The target is a bacterial metal-sulfur cluster biosynthetic enzyme.

Target sequence: MNQVESRAWDALRNVYDPELAIDIVALGLVYAVRDEGDEVVLEITLTTPGCPVAETIPEDARAAVAEAVGPDKQVRVEIVWDPPWTPDLMEPEAAEALGFG

Starting minibinder: SPAAEKRELEDVFMALLEVLKHARYMSKAEVVRSLRRIRDEVTLREVRRIVDEAIRRVERAGSVEEIKEAIREALFRVYAEILRVKKR

The predicted pose of the binder on its target:
């Protein structure tokens, strides 16, 4: 329990921050994935509030999860600001994978 | 203090990230000016060195991509410092 949520989490690993080139799960931007029956709700934050006009992450996340969970589920993204994102939320291996140095 | 050091590192990280996220909408001069404002508030010598190197790279950059790469490297070096302090 729950396979829908597991597929959604896996799909979100294919969604990247275009500036950092880190997937949004490793970056710590995904706060929750909830299967609520007919709907899967994604609680996602952003690294910088009030930032770029053309932020692509919410729609990229919605689309990736929709493909993974199938046509019988609606996918809704909630942008959440509490708690504010900090770099402490990143998986430590993510920064190393980007090749310091 | 370690708490003050961690706070400064996180503040610098967030400020650099804001510059990175806006870089394609900024001139080179605006990027340099923003990085200098960050540098002017830094008290940690290693972090000041990281930001100074980013400024020099941006000044010599020939494209937005090179500007973003300079800032991204500074971000990752500051992040490495955050991890070092956190493990203590």
């Amino acid at each position: 329990m729950n396979q829908v949520e597991s597929r959604a989490w896996d799909a979100l690993r294919n969604v990247y921050d275009p500036e950092l080139a880190i997937d949004i799960v490793a970056l710590g931007l995904v706060y929750a994935v909830r299967d609520e029956g007919d709907e899967v709700v994604l609680e996602i934050t952003l690294t910088t509030p009030g930032c770029p006009v053309a932020e692509t992450i919410p729609e990229d996340a919605r689309a990736a999860v929709a493909e993974a969970v199938g046509p019988d589920k609606q996918v809704r993204v909630e942008i959440v600001w509490d708690p504010p994102w900090t770099p402490d939320l990143m998986e430590p291996e993510a920064a190393e994978a980007l090749g310091f140095g | 203090s370690p708490a003050a050091e961690k706070r400064e590192l996180e503040d610098v990280f967030m400020a650099l990230l804001e510059v990175l996220k806006h870089a394609r909408y900024m001139s080179k001069a605006e990027v340099v000016r923003s990085l200098r404002r960050i540098r002017d508030e830094v008290t940690l010598r290693e972090v000041r060195r990281i930001v100074d190197e980013a400024i020099r790279r941006v000044e010599r950059a020939g494209s937005v991509e090179e500007i973003k790469e300079a800032i991204r490297e500074a971000l990752f070096r500051v992040y490495a410092e955050i991890l070092r302090v956190k493990k203590r």

All structures and binding effects described here are computed, and none has been measured.

## Variant 1: Y79F and I82Y

Both swaps are in helix 4 of the starting binder, our first baseline. Y79 rests on target P87, M90 and A95, while I82 only grazes P87 and D88. Relative to the baseline, the pair makes a far better predicted binder, and both swaps are kept.

F79 adds target P92 to its contacts, Y82 hydrogen-bonds to target D88, and binder K86 gains a salt bridge to D88. A nonpolar ring at 79 and a donor near the acid both make chemical sense, but this variant cannot separate them.

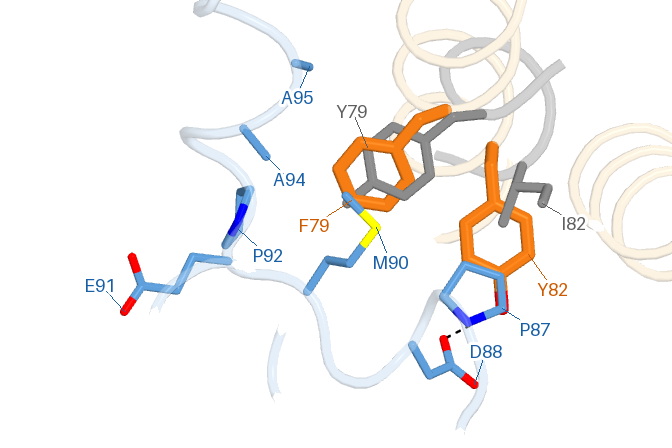
Y79F and I82Y beside target P87, D88, M90, P92 and A95, with old side chains gray, new ones orange and target residues blue. The close-ups each come from a single predicted structure, whose polar contacts are dashed; the text counts only contacts that most of the models share.

## Variant 2: K68Y and L83F

In helix 4, K68 forms a salt bridge with target E19, and L83 leans on target P92. Against the target, this form is predicted to perform worse than the baseline, so it is dropped.

Y68 makes no lasting contact, while F83 still meets P92. Losing the charge pair may be the cost, although binder K21 picks up E19 and the larger ring at 83 could also contribute.

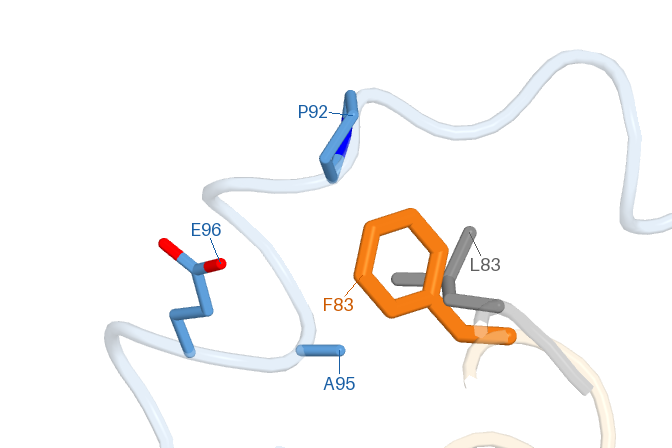
L83F with target P92, A95 and E96.

## Variant 3: L83R

Binder L83, which contacts target P92, now changes alone. After L83R, the binder is expected to show a large loss in affinity, and the leucine stays.

R83 keeps the contact and adds a hydrogen bond to the P92 backbone. That bond probably fails to repay the cost of pulling a charged group out of water beside a proline.

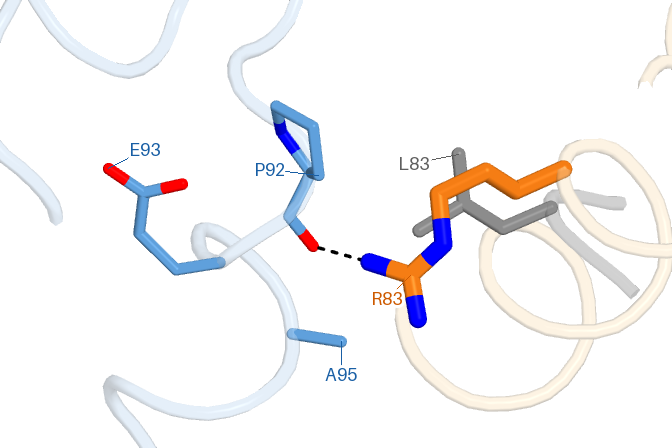
L83R with target P92, E93 and A95.

## Variant 4: M14T and R72V

M14, in helix 1, lies against target W85. R72, in helix 4, hydrogen-bonds to the backbone of target E19 and touches target L20. Predicted binding is greatly diminished by the two swaps, and neither is kept.

T14 only brushes W85 and P87, and V72 scarcely reaches E19. Both side chains seem too short to replace the old contacts, though their shares of the loss are unknown.

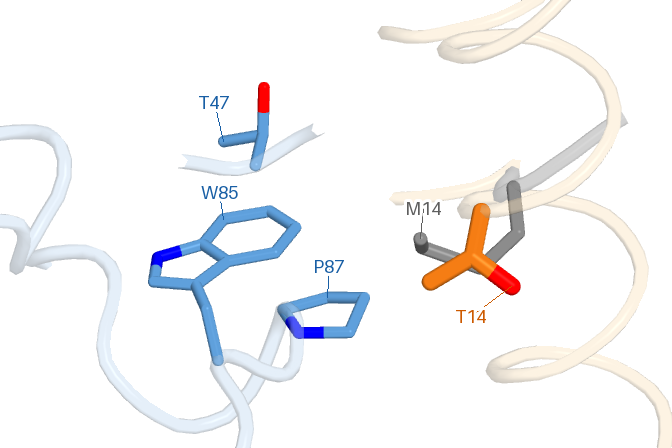
M14T with target T47, W85 and P87.

## Variant 5: F13A

F13, in helix 1, spans target W85, P87 and M90. With F13A, predicted binding worsens sharply, so the baseline stands.

A13 has no stable contact, and binder F79 and L83 lose target A95 and P92, respectively. The ring likely both covers a hydrophobic patch and helps hold helix 4 in place.

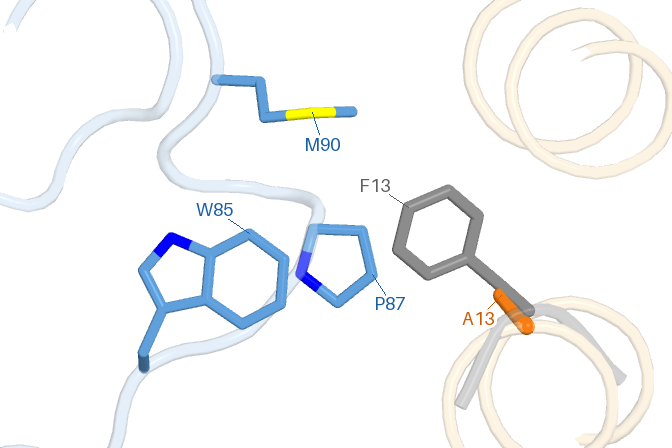
F13A with target W85, P87 and M90.

## Variant 6: L75Y and Y82S

In helix 4, L75 just reaches target L20, while Y82 sits against target D88 and hydrogen-bonds to it. The binder with both swaps is predicted to underperform the baseline by a wide margin and is set aside.

Its placement on the target is too uncertain for contacts to be read. Crowding at 75 and loss of reach at 82 are both possible, but the model establishes neither.

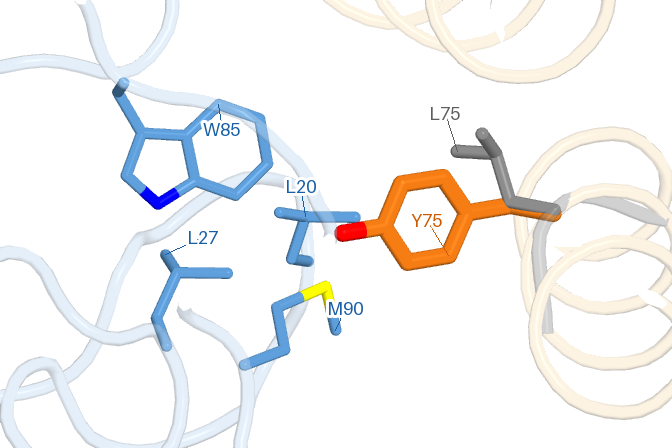
L75Y laid onto the baseline's pose, with target L20, L27, W85 and M90.

## Variant 7: F79A

Binder F79 nestles among target P87, M90, P92 and A95. Relative to the baseline, F79A makes a much poorer predicted binder, and it is discarded.

A79 retains only a faint contact with A95. A methyl group presumably leaves empty most of the nonpolar space that the ring fills.

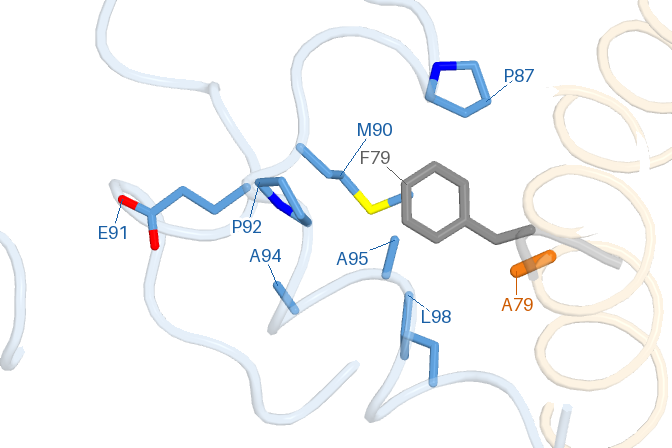
F79A with target P87, M90, P92 and A95.

## Variant 8: L20F

The binder's L20, in helix 1, touches target E19. The L20F form is predicted to perform far worse than the baseline and is not kept.

F20 reaches both E19 and the target's own L20, but binder R72 loses its hydrogen bond to the E19 backbone and binder F76 leaves target I22. The bulkier ring appears to disturb the fit of helix 4 against this loop.

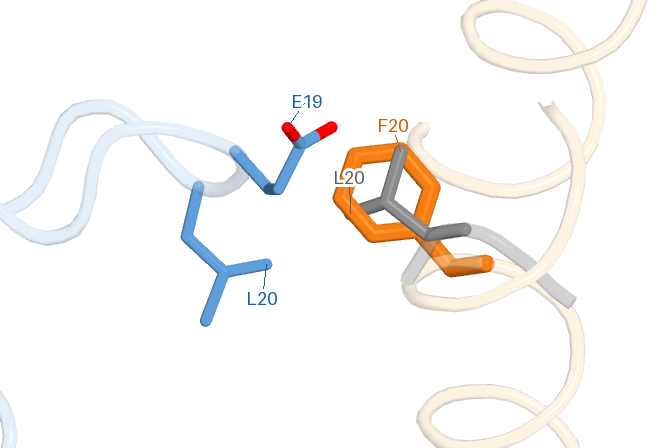
Binder L20F with target E19 and L20.

## Variant 9: F76D

F76, in helix 4, contacts target L20, I22 and L98. After F76D, the binder is expected to lose a great deal of affinity, so F76 remains.

D76 touches L98 and G99 but neither L20 nor I22. A short, charged side chain is probably a poor substitute for a ring that bridges hydrophobic residues from separate stretches of the target.

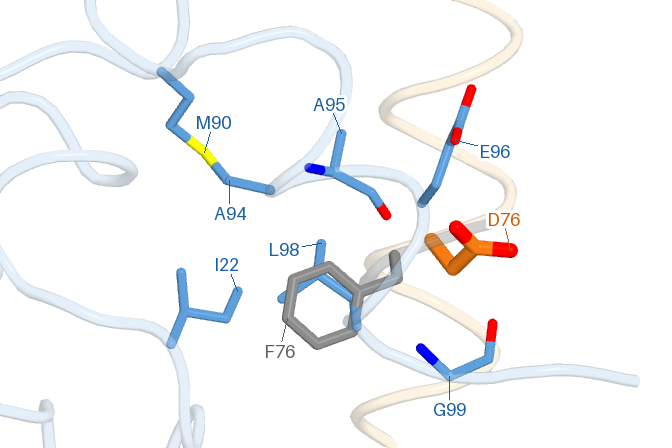
F76D with target I22, A95, L98 and G99.

## Variant 10: A80M

A80, in helix 4, makes only a glancing contact with target A95. Modelled binding is strongly diminished by A80M, and the swap is dropped.

M80 touches A95 no more firmly, while binder R72, F76 and L83 lose target L20, I22 and P92, respectively. The extra bulk may nudge the helix out of position without adding useful contact.

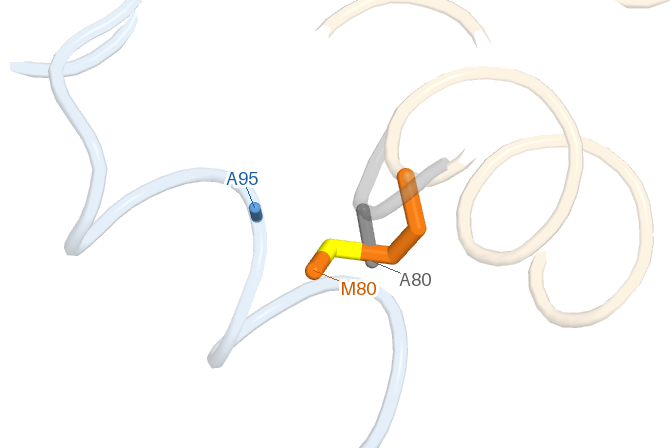
A80M with target A95.

## Variant 11: L20I

Binder L20, which rests against target E19, is swapped for its isomer. With L20I, predicted binding improves, and this variant becomes the baseline.

I20 still touches E19, and the gains lie elsewhere: binder K21 forms a salt bridge with E19, R72 meets target A21, and F76 meets target A94. Isoleucine may let its neighbors settle better by changing shape without adding phenylalanine's bulk.

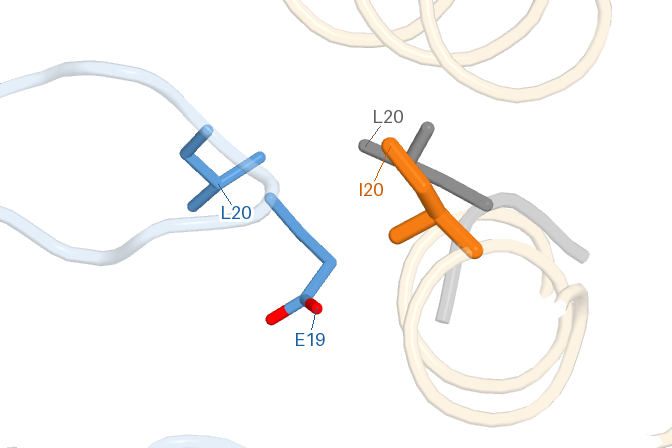
Binder L20I with target E19 and L20.

## Variant 12: F79Y

This swap restores the starting tyrosine where binder F79 contacts target P87, M90, P92 and A95. The binder with F79Y is predicted to fall far short of the baseline, so F79 stays.

Y79 hydrogen-bonds to the backbone of target M90 and E91 but loses P92. The site seems to prefer a plain ring, perhaps because the hydroxyl is costly to bury or shifts the ring. This suggests that Y79F contributes to the gain in variant 1.

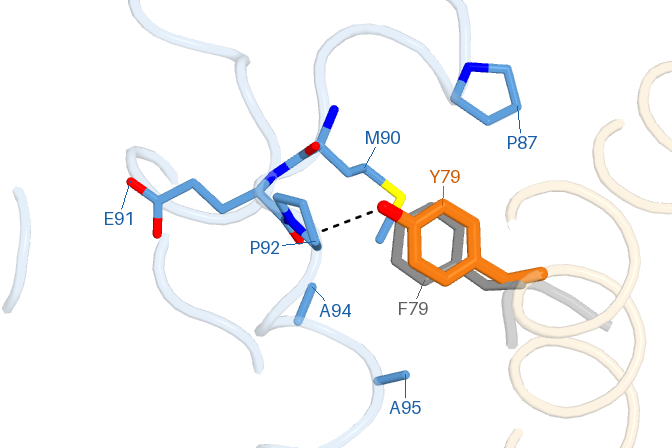
F79Y with target P87, M90, E91, P92 and A95.

## Variant 13: L75I

Binder L75 sits at the edge of contact with target L20. Relative to the baseline, L75I makes a roughly equivalent predicted binder, and it is not carried forward.

I75 meets target L20 more fully, with no clear benefit. The position apparently accepts either of these similarly sized aliphatic side chains.

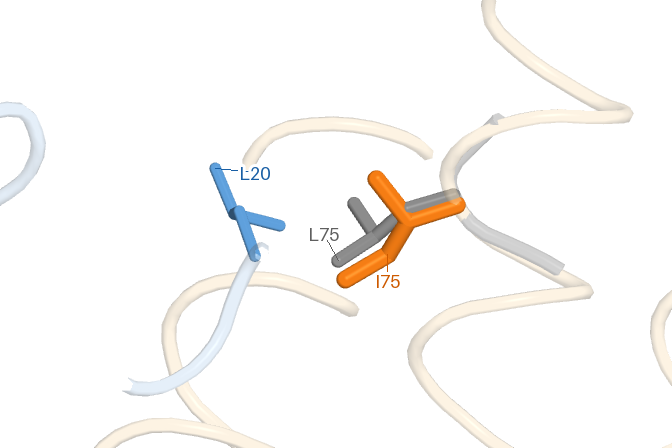
L75I with target L20.

## Variant 14: M14I and A80L

Binder M14 contacts target W85, and A80 skims target A95. This form is predicted to perform much worse than the baseline, and both swaps are discarded.

The binder shifts on the target. I14 keeps W85, L80 has no consistent partner, binder I20 and K21 lose target E19, and binder E10 comes close to the like-charged target D88. Bulk at 80 would fit the A80M result, but M14I may also be responsible.

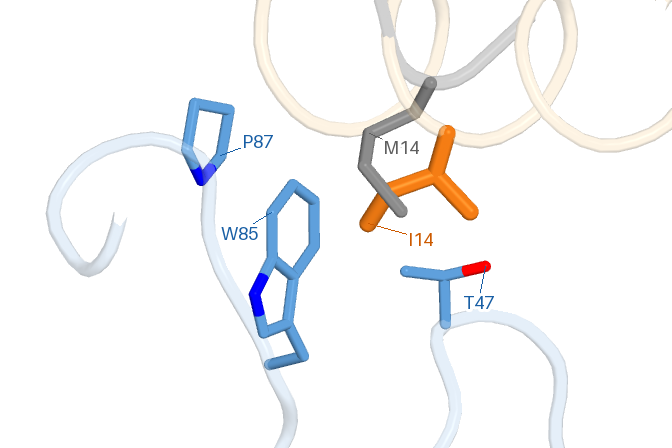
M14I with target T47, W85 and P87.

## Variant 15: K21Y and V47A

K21, in helix 1, forms salt bridges with target D17 and E19, while V47, in helix 3, has no regular contact with the target. After these swaps, the binder is expected to gain affinity, and the pair joins the baseline.

Y21 hydrogen-bonds to target D17 and T47, and lies against both as well as E19, C51 and P52. A47 stays out of contact. The ring's broad coverage of these loops is a plausible explanation, though an indirect effect of V47A cannot be excluded.

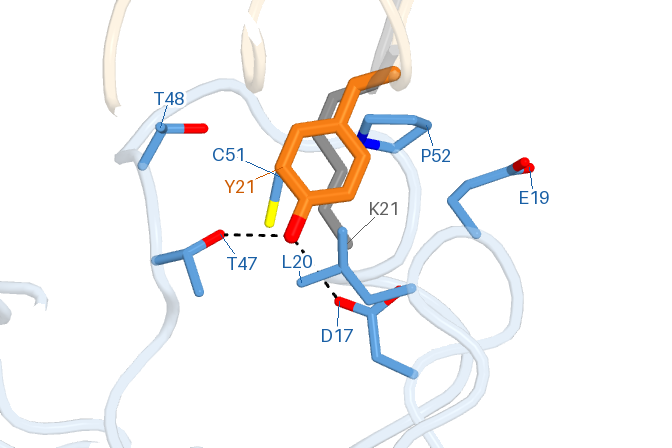
K21Y with target D17, E19, T47, C51 and P52.

## Variant 16: F79Y and Y82I

These swaps reverse variant 1. Binder F79 now touches target P87, M90, E91, P92, A94 and A95, while Y82 contacts P87 and hydrogen-bonds to D88. Predicted binding is diminished by the reversal, which is not kept.

Y79 loses E91 and A94, and I82 keeps only P87. The direction agrees with variant 12, but since F79Y alone is unfavorable, the separate value of Y82 remains unclear.

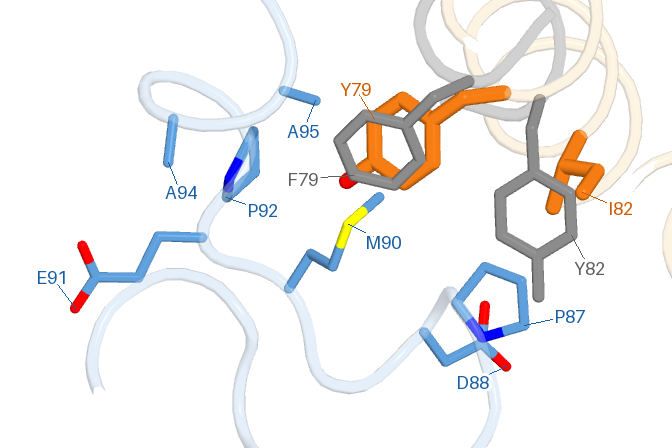
F79Y and Y82I with target P87, D88, M90, E91, P92 and A94.

## Variant 17: L17F and F79N

L17, in helix 1, rests on target L20 and W85, and binder F79 fills the site around target M90 and P92. With both swaps, predicted binding worsens greatly, and the baseline is unchanged.

The model finds no reliable binding arrangement, so contacts offer no explanation. A small polar residue likely suits position 79 poorly, given the alanine result, but the effect of L17F is unresolved.

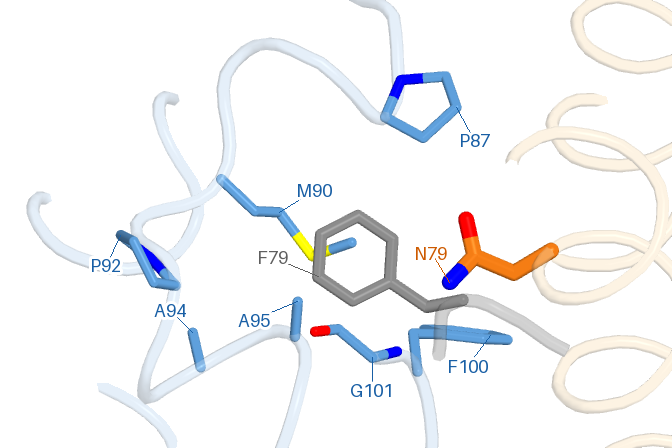
F79N with target P87, M90, P92, A94 and A95.

## Variant 18: Y21D

Binder Y21 hydrogen-bonds to target D17 and T47 and also covers E19, C51 and P52. The binder with Y21D is predicted to underperform the baseline, so Y21 is retained.

D21 hydrogen-bonds to target T48 and touches C51, but loses the other contacts. It covers less surface and puts a negative charge near the acidic D17 and E19, either of which could explain the loss.

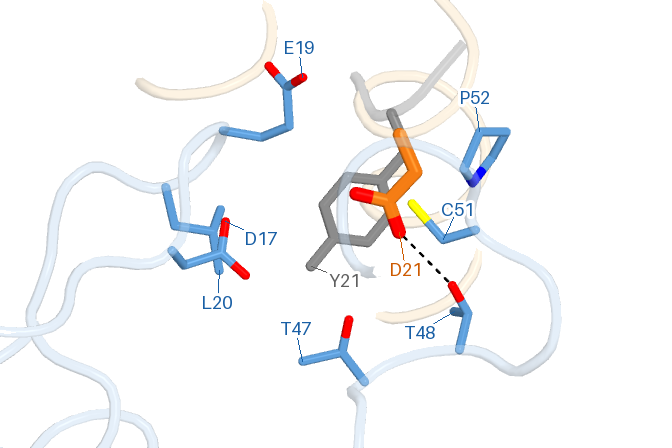
Y21D with target D17, E19, T47, T48, C51 and P52.

## What the target wants

The best design overall is variant 15, which carries L20I, K21Y, V47A, Y79F and I82Y and is predicted to bind far better than the start.

Final minibinder: SPAAEKRELEDVFMALLEVIYHARYMSKAEVVRSLRRIRDEVTLREARRIVDEAIRRVERAGSVEEIKEAIREALFRVFAEYLRVKKR

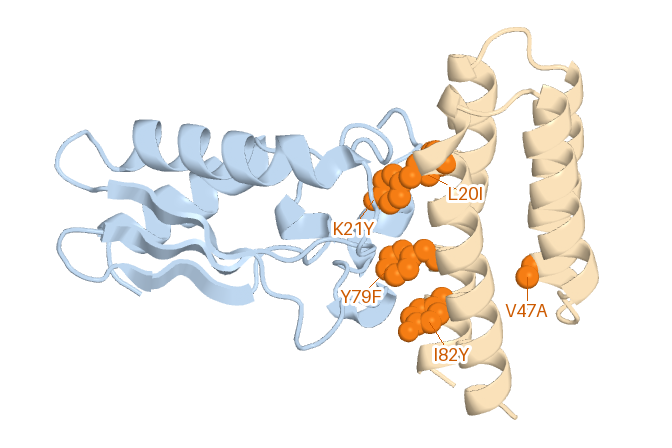
The final complex, with the target pale blue, the binder pale orange and side chains that differ from the start as orange spheres.

The predictions favor a hydrophobic face on binder helices 1 and 4, anchored by three phenylalanines. F13 covers target W85, P87 and M90, F76 bridges I22 and L98, and F79 fills the site lined by P87, M90, P92 and A95. Around them, the models favor isoleucine at binder position 20, a small residue at 80 and leucine at 83, with leucine or isoleucine at 75.

Near the acidic target residues, the predictions favor Y21, which offers both a ring and a hydrogen-bonding group. The final model also pairs binder K68 and R72 with target E19, and K6, Y82 and K86 with D88, while M14 and L17 cover W85. None of these seven is tested alone, so their individual worth is less certain.

The models argue against shrinking the phenylalanines, adding a hydroxyl at 79, putting aspartate at 21 or 76 or arginine at 83, and adding bulk at 20 or 80. An extra hydrogen bond does not ensure better predicted binding, as both R83 and Y79 show.